Nanobody design against a Rhodococcus Cse2-family protein

The target is a CRISPR-associated protein of the Cse2 family from Rhodococcus, and the sequence used may cover just one domain of it. The site is a mostly helical surface, with neighbouring loops, where charged and hydrophobic side chains lie close together.

Target sequence: MHSPRDHKLGNRVAHRAKRLSALRRWEYPTVDRAVIAVTEGADEDDYLLYALAGKAFTIWHSGRSDVHYGKTGTGLGRAMRQLGRAGAYGPRDPRAERALATLLDADTPHRLAAALDSVMAAVSGVDHPPHWETLISDLRDWHNPTRRDQVRLRWGQQFYTAPPKPTEPTD

Starting nanobody (VHH, 117 residues): QVQLAESGGGLVQPGGSLRLSCSASGGISSFLDVGWYRQAPGKQRELVASIFLRGGGPTNYADSVKGRFTISRDNVEKRVYLEMNNLKPEDTAVYYCNAFRNRQFYWGQGTQVTVSS

Computed backbone of the complex, before any changes:
């Protein structure tokens, strides 16, 4: 369940996408004009979350004119499940599995930021982004060391779980 | 290295029951989560059930198995079980034990469950 604070951050990022394109070049943990713009009026404690989520959003939306908010409950691992080629996607694609492993292996905020940049560049070509409120909530939990492994578990389970199918038979 | 072992698969008629068991070399208590996944031929792997091994041990189930399958932990024998009741032909698959520890997922080799008249 997302907090009202995380919902507010998700809405801000989604509504400011085009004006935040400079965040694509943002590097953790600097505070530059792009970070200040995305964090306008926000609590200082949320600067990192705004910057990480904003950068992820701008990377994914590069070359897209429409804003995509993502579907509720679609976390980063679900988005990564779309990675692949030639009919081998997600768990069937060794490159996708390696990307997940690298993301889960990140054990410092610097390493997480780098892994997130790489993952978002990779998923920028897929049809469906992560739900940005869910991503923000997961990133908040990840930065709490006592909750970090639960975030890793959630991302992995999303990657290894088949997405819901249309109601048609699947033979 | 970590080795997961599944047992309890087999052939059963529709409406029947099976109990799958998963154990790990060194026991299961060091894992954060243990679960069951299944994959039918030509289909994607899907989560069936999982159990969180810290605190009260919350469980999670796929919608397709709720009310029919139960995941549980046995602290004495240090195993995780999947009790599968009212089995249907669509439950036919290879069932894999899965465990998560130290930022890694570990997989068993799988056990075949076949539901056929």
């Amino acid at each position: 369940m997302h907090s009202p604070r995380d919902h507010k951050l998700g809405n801000r990022v989604a509504h400011r996408a085009k004006r935040l394109s400079a965040l694509r070049r943002w590097e953790y943990p600097t505070v530059d004009r792009a970070v200040i713009a995305v964090t306008e009026g926000a609590d200082e404690d949320d600067y990192l979350l705004y910057a990480l989520a904003g950068k992820a959003f701008t990377i994914w939306h590069s070359g897209r004119s429409d804003v995509h908010y993502g579907k509720t409950g679609t976390g980063l691992g679900r988005a990564m499940r779309q990675l692949g080629r030639a009919g081998a996607y997600g768990p069937r694609d060794p490159r996708a599995e390696r990307a997940l492993a690298t993301l889960l292996d990140a054990d410092t905020p610097h390493r997480l930021a780098a892994a997130l940049d790489s993952v978002m560049a990779a998923v920028s070509g897929v049809d469906h982004p992560p739900h940005w409120e869910t991503l923000i909530s997961d990133l908040r939990d990840w930065h709490n060391p006592t909750r970090r492994d639960q975030v890793r578990l959630r991302w992995g389970q999303q990657f290894y779980t088949a997405p819901p199918k249309p109601t048609e038979p699947t033979d | 290295q970590v080795q997961l072992a599944e047992s309890g698969g087999g052939l059963v008629q529709p409406g029947g029951s099976l109990r799958l068991s998963c154990s790990a070399s060194g026991g299961i208590s060091s894992f954060l989560d243990v679960g069951w996944y299944r994959q039918a031929p030509g289909k994607q792997r899907e989560l069936v059930a999982s159990i969180f091994l810290r605190g009260g041990g919350p469980t999670n189930y796929a919608d397709s198995v709720k009310g029919r399958f139960t995941i549980s932990r046995d602290n004495v024998e240090k195993r995780v079980y999947l009790e599968m009741n009212n089995l249907k032909p669509e439950d036919t698959a290879v069932y894999y034990c899965n465990a998560f520890r130290n930022r890694q997922f570990y997989w068993g080799q799988g056990t075949q469950v076949t539901v056929s008249s």

Numbering runs sequentially along each chain and follows no antibody scheme. All structures and all gains or losses in binding are computed predictions, and none has been checked by measurement.

In the starting design, the binder's CDR1 residues L32 and D33 rest against target D149 and L153 respectively, and F52 in CDR2 lies against target Q150 and L153. CDR3 brings F100, R103 and F105 to the site. From the framework, Y37 and W107 meet target Y160, L47 meets target T161, and K43 and Q44 hydrogen-bond to target R92 and R81 respectively.

The first mutant carries F52K in CDR2, and its predicted affinity rises. The phenylalanine lay against target Q150 and L153, whereas the lysine only grazes them, and binder R103 also loses a hydrogen bond to the backbone of target D105. These losses do not explain the gain, though a polar side chain may suit a position that is partly open to water. K52 is carried forward.

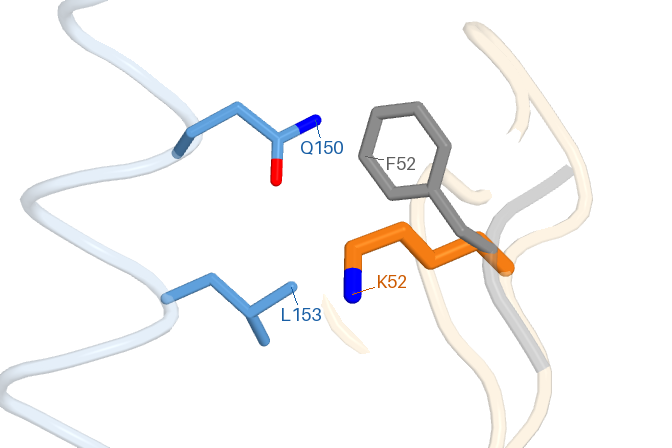
Binder substitution F52K beside target Q150 and L153, with the old side chain in gray, the new one in orange and target residues in blue. The close-ups each come from a single predicted structure, whose polar contacts are dashed; a bond that most other predictions lack is treated as absent in the text.

With D33E in CDR1, the nanobody is expected to be a weaker binder than the best design so far. The longer glutamate keeps the contact with target L153 and adds a hydrogen bond to target Q157. That bond may not repay the cost of ordering a flexible, charged side chain beside a leucine. D33 stays.

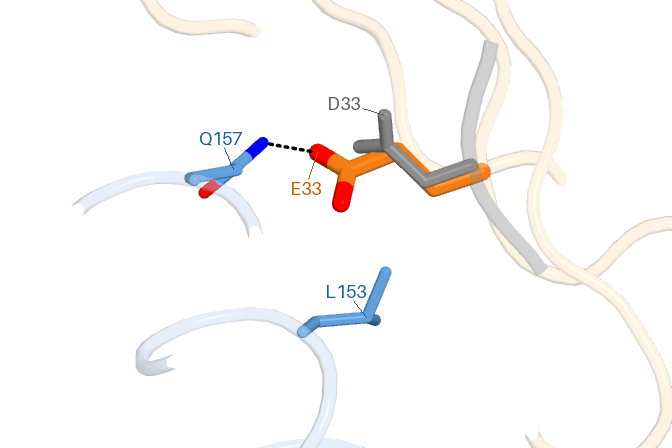
Binder substitution D33E with target L153 and Q157.

F105R, in CDR3, makes predicted affinity fall sharply. The phenylalanine sits against target L104, L153, G156 and Y160, a hydrophobic patch where the glycine leaves room for a ring. With arginine the nanobody cannot be placed reliably, probably because a charged group is costly to bury there. The substitution is dropped.

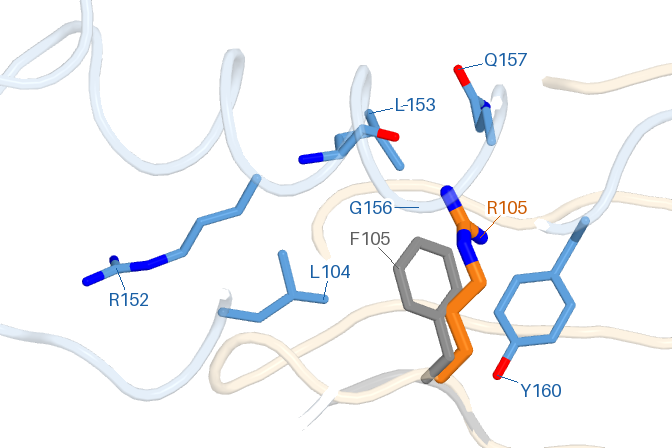
Binder substitution F105R, overlaid on the earlier pose, with target L104, L153, G156 and Y160.

The CDR3 mutant F100A is expected to be a much weaker binder. F100 lies against target R152 and L153, and without its ring the model finds no dependable binding arrangement. Alanine is presumably too small to cover the leucine and the arginine's hydrocarbon stem, so F100 is kept.

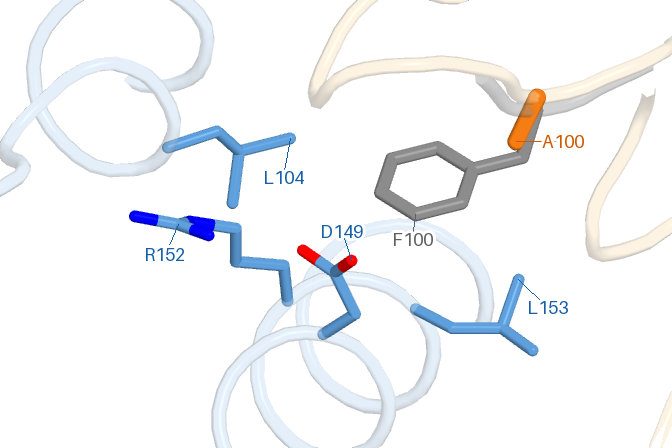
Binder substitution F100A, overlaid on the earlier pose, with target D149, R152 and L153.

Next comes F105K, for which predicted affinity falls steeply. The ring's contacts with target L104, L153, G156 and Y160 give way to an uncertain complex. Lysine has a hydrocarbon stem, but it is narrow and ends in a charge, which seems to suit this patch as poorly as arginine does. F105 remains.

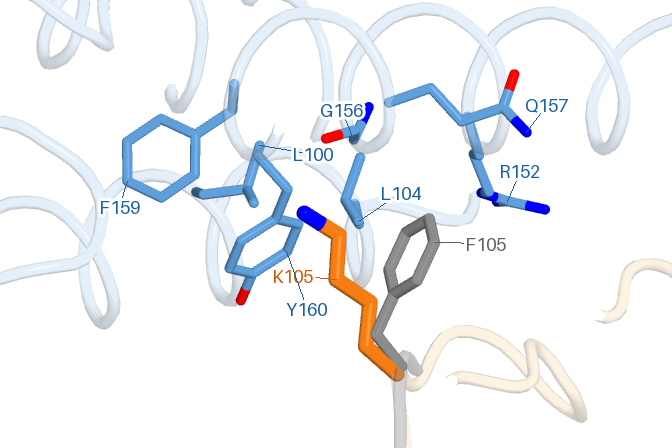
Binder substitution F105K, overlaid on the earlier pose, with target L104, G156, F159 and Y160.

L32F, in CDR1, leaves predicted affinity about the same. Leucine touches only target D149, while phenylalanine also reaches Q150 and L153. Much of that surface is polar, which may be why a larger hydrophobic side chain earns nothing extra. The best design so far keeps L32.

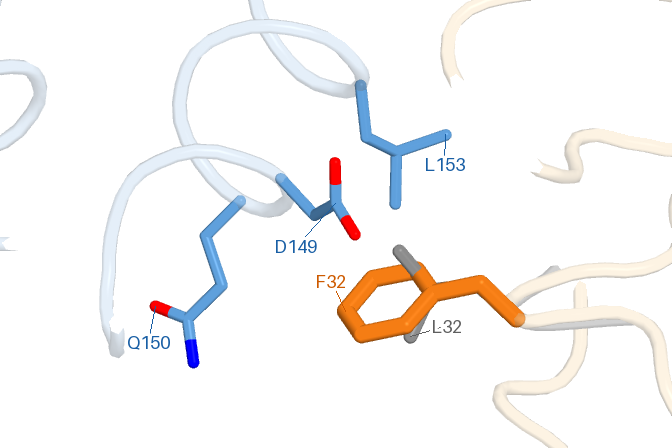
Binder substitution L32F with target D149, Q150 and L153.

A mutant combining L32V and D33W in CDR1 is expected to be a stronger binder. The shorter V32 withdraws from target D149 and has no lasting contact, while W33 lies across target L153 and Q157. Framework Y37 also gains a hydrogen bond to target T161. A broad indole plausibly covers the leucine better than a carboxylate does, but the two substitutions arrive together and the gain belongs to the pair. Both are carried forward.

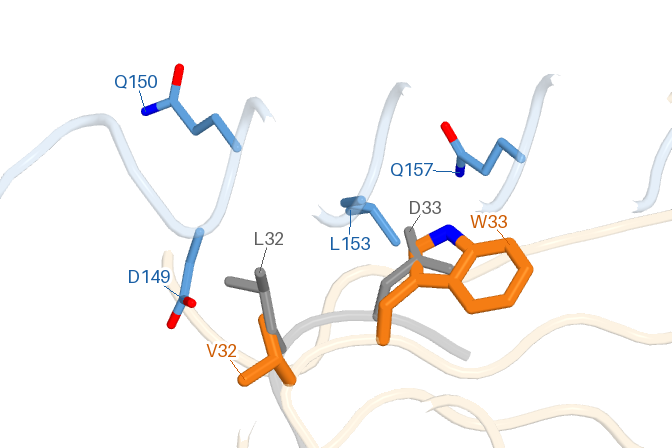
Binder substitutions L32V and D33W with target D149, Q150, L153 and Q157.

When V32L is paired with W33V, predicted affinity falls a long way. Position 32 regains its original leucine, the indole that covered target L153 and Q157 is gone, and no trustworthy complex emerges. Valine's short reach is a likely cause, since leucine at 32 was tolerated earlier, though this mutant does not separate the two changes. Neither is kept.

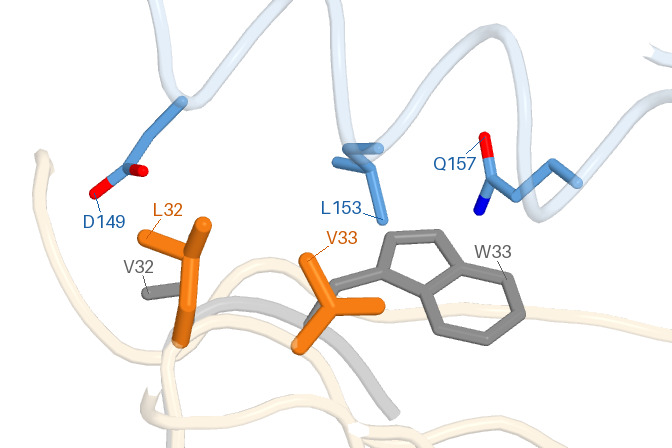
Binder substitutions V32L and W33V with target D149, L153 and Q157.

W33I in CDR1 together with F100H in CDR3 is expected to give a far weaker binder. In the best design so far, W33 and F100 both touch target L153, and F100 also meets target D149 and R152. The mutant has no well-defined position on the target. Isoleucine offers less surface than tryptophan and histidine is more polar than phenylalanine, so either could be responsible. Both are discarded.

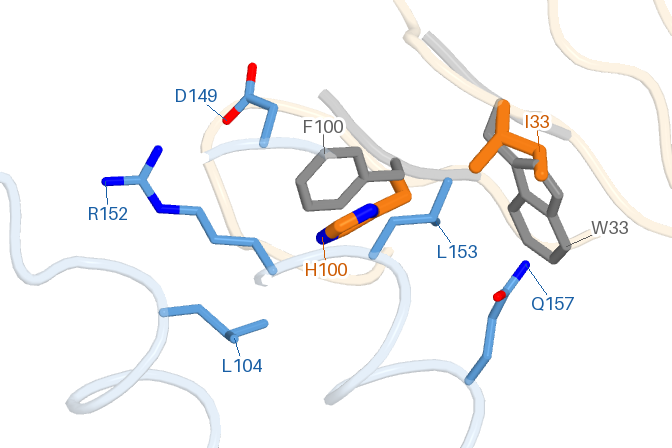
Binder substitutions W33I and F100H, overlaid on the earlier pose, with target D149, R152, L153 and Q157.

Predicted affinity falls heavily for the CDR3 pair Q104K and F105Y. Binder Q104 has no consistent target contact, whereas F105 fills the hydrophobic patch, and the mutant's placement is unreliable. The tyrosine hydroxyl may crowd the patch or lack a partner there, but the lysine could also disturb the loop or be repelled by the target's arginines. The pair is set aside.

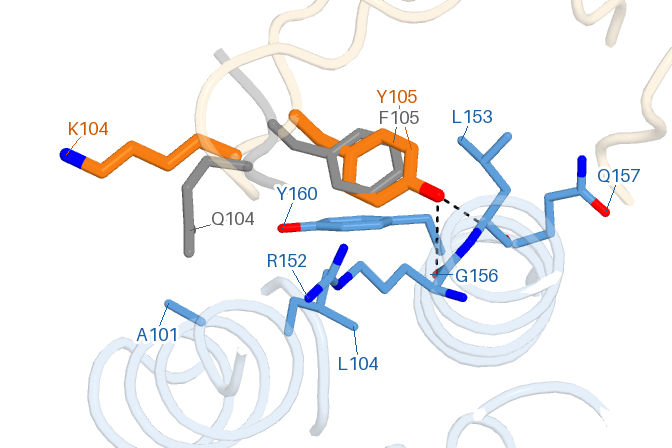
Binder substitutions Q104K and F105Y with target L104, L153, G156 and Y160.

With K52I in CDR2, the design is expected to be a much weaker binder. By this stage K52 has no persistent contact with the target, and isoleucine makes none either, so contacts cannot account for the loss. Lysine has now outperformed two hydrophobic residues here, which suggests a preference for a polar side chain or an indirect effect on loop shape. K52 stays.

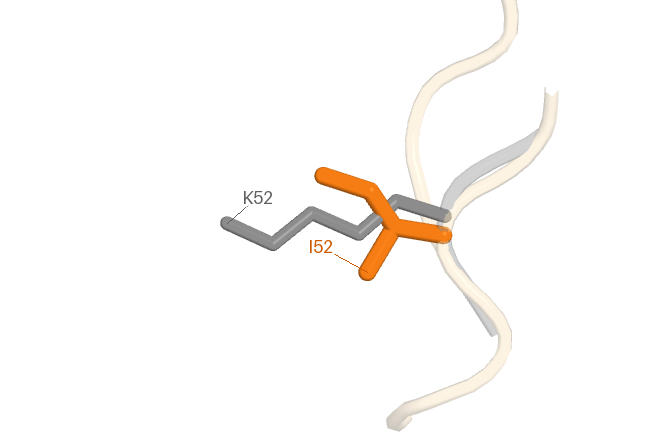
Binder substitution K52I, with no target residue near enough to be drawn.

F105S brings a large fall in predicted affinity. Serine is too short to span target L104, L153, G156 and Y160 as the ring does, and the model cannot settle on a complex. Because serine is neutral, the trouble at this position appears to go beyond charge to the loss of a fitted hydrophobic surface. F105 is retained.

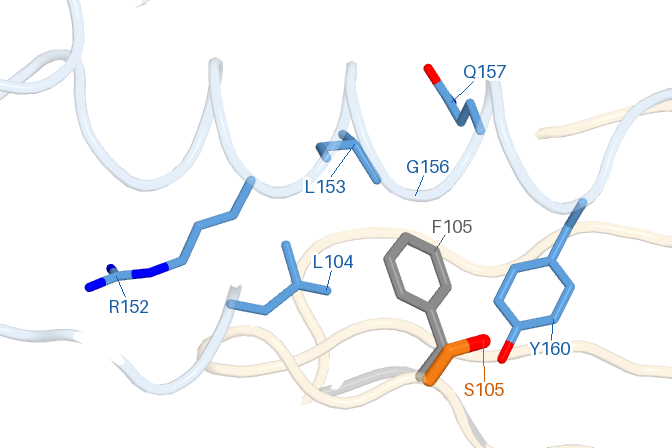
Binder substitution F105S, overlaid on the earlier pose, with target L104, L153, G156 and Y160.

The double mutant R103F and Q104S, in CDR3, is expected to be a far weaker binder. R103 forms a salt bridge with target D105 and lies against target R152 despite their shared charge, while binder Q104 holds no contact. The mutant yields no credible bound position. Phenylalanine cannot replace the salt bridge, which is a reasonable explanation, although an effect of the serine on the loop is not excluded. Neither substitution is adopted.

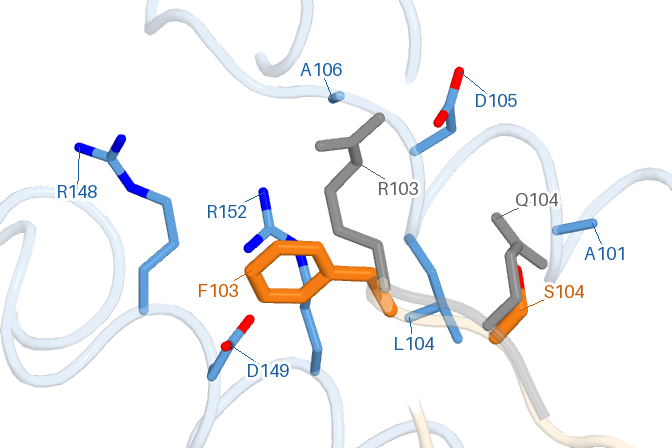
Binder substitutions R103F and Q104S, overlaid on the earlier pose, with target D105, R148, D149 and R152.

For W33F alone, predicted affinity falls markedly. Tryptophan spans target L153 and Q157, but with phenylalanine the nanobody's placement becomes uncertain. An aromatic ring is apparently not enough, and the indole's greater area or its polar NH may matter where a leucine adjoins a glutamine. W33 stays.

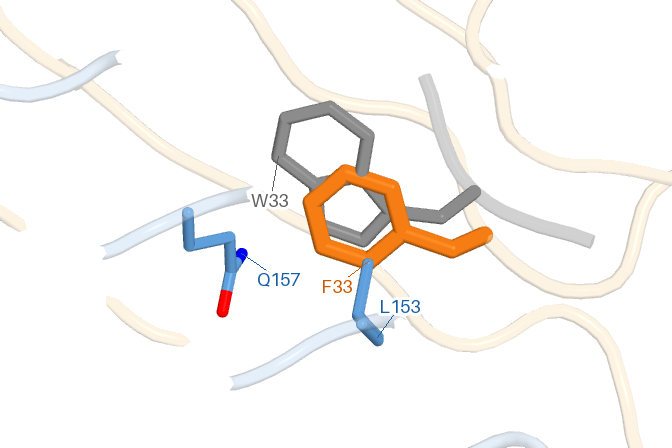
Binder substitution W33F with target L153 and Q157.

The mutant W33T is expected to be a much weaker binder. Threonine still touches target L153 but no longer reaches Q157. In the framework, Y37 loses its hydrogen bond to target T161 while Q44 gains one to target R81, which suggests a small shift in how the nanobody sits. The new bond seems not to make up for the missing indole, and W33 is kept.

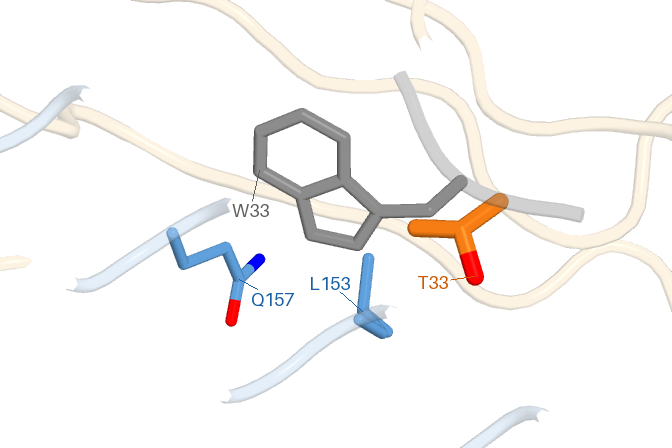
Binder substitution W33T with target L153 and Q157.

With F100Y in CDR3, predicted affinity rises. The ring still lies against target D149 and L153 and, although it gives up contact with target R152, the residue now hydrogen-bonds to D149. Tyrosine probably suits this boundary because it keeps a hydrophobic face for the leucine while offering a hydroxyl to the carboxylate. Y100 is carried forward.

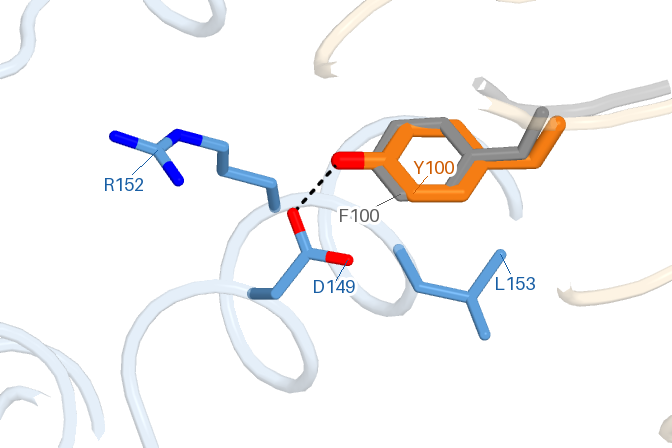
Binder substitution F100Y with target D149, R152 and L153.

Combining Y100W and F105R in CDR3 gives what is expected to be a far weaker binder. The mutant gives up both the hydroxyl that bonded to target D149 and the ring that filled the hydrophobic patch, and no reliable complex is found. F105R caused a large predicted loss on its own earlier, so little can be concluded about tryptophan at 100. Both substitutions are dropped.

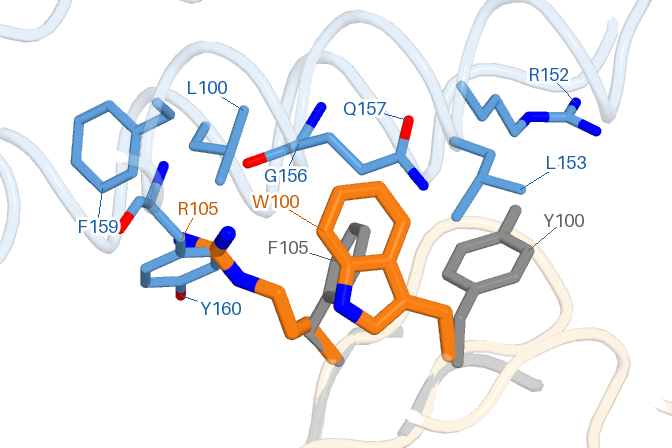
Binder substitutions Y100W and F105R, overlaid on the earlier pose, with target R152, L153, G156 and Y160.

The best design overall carries L32V, D33W, F52K and F100Y. It is expected to be a much stronger binder than the starting nanobody, although confidence in its modelled interface is only moderate.

Final sequence: QVQLAESGGGLVQPGGSLRLSCSASGGISSFVWVGWYRQAPGKQRELVASIKLRGGGPTNYADSVKGRFTISRDNVEKRVYLEMNNLKPEDTAVYYCNAYRNRQFYWGQGTQVTVSS

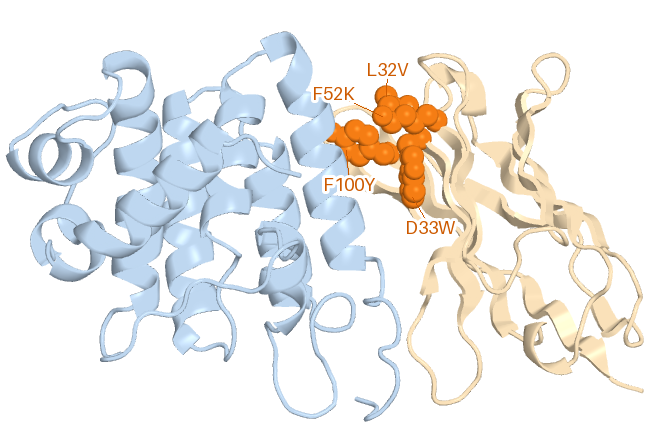
The whole final complex, with the target in pale blue, the binder in pale orange and the side chains that differ from the start as orange spheres.

For this target, the predictions favor aromatic side chains gathered around target L153, with polar partners at the edges. Binder position 105 does best with phenylalanine, against target L104, L153, G156 and Y160. Position 33 does best with tryptophan, spanning target L153 and Q157, and position 100 with tyrosine, which touches target L153 and hydrogen-bonds to D149. R103 supplies a salt bridge to target D105 and looks worth keeping, though it was changed only as part of a pair. Framework Y37 and W107, which were never varied, rest on target Y160, and Y37 also bonds to target T161. At the margin, position 32 need not touch the target, and position 52 favors lysine over the hydrophobic residues tried.

The predictions argue against charged or small side chains at 105, alanine at 100, smaller replacements for the tryptophan at 33, and isoleucine at 52. They also caution against adding contacts for their own sake, since neither the extra hydrogen bond of E33 nor the wider reach of F32 raises predicted affinity.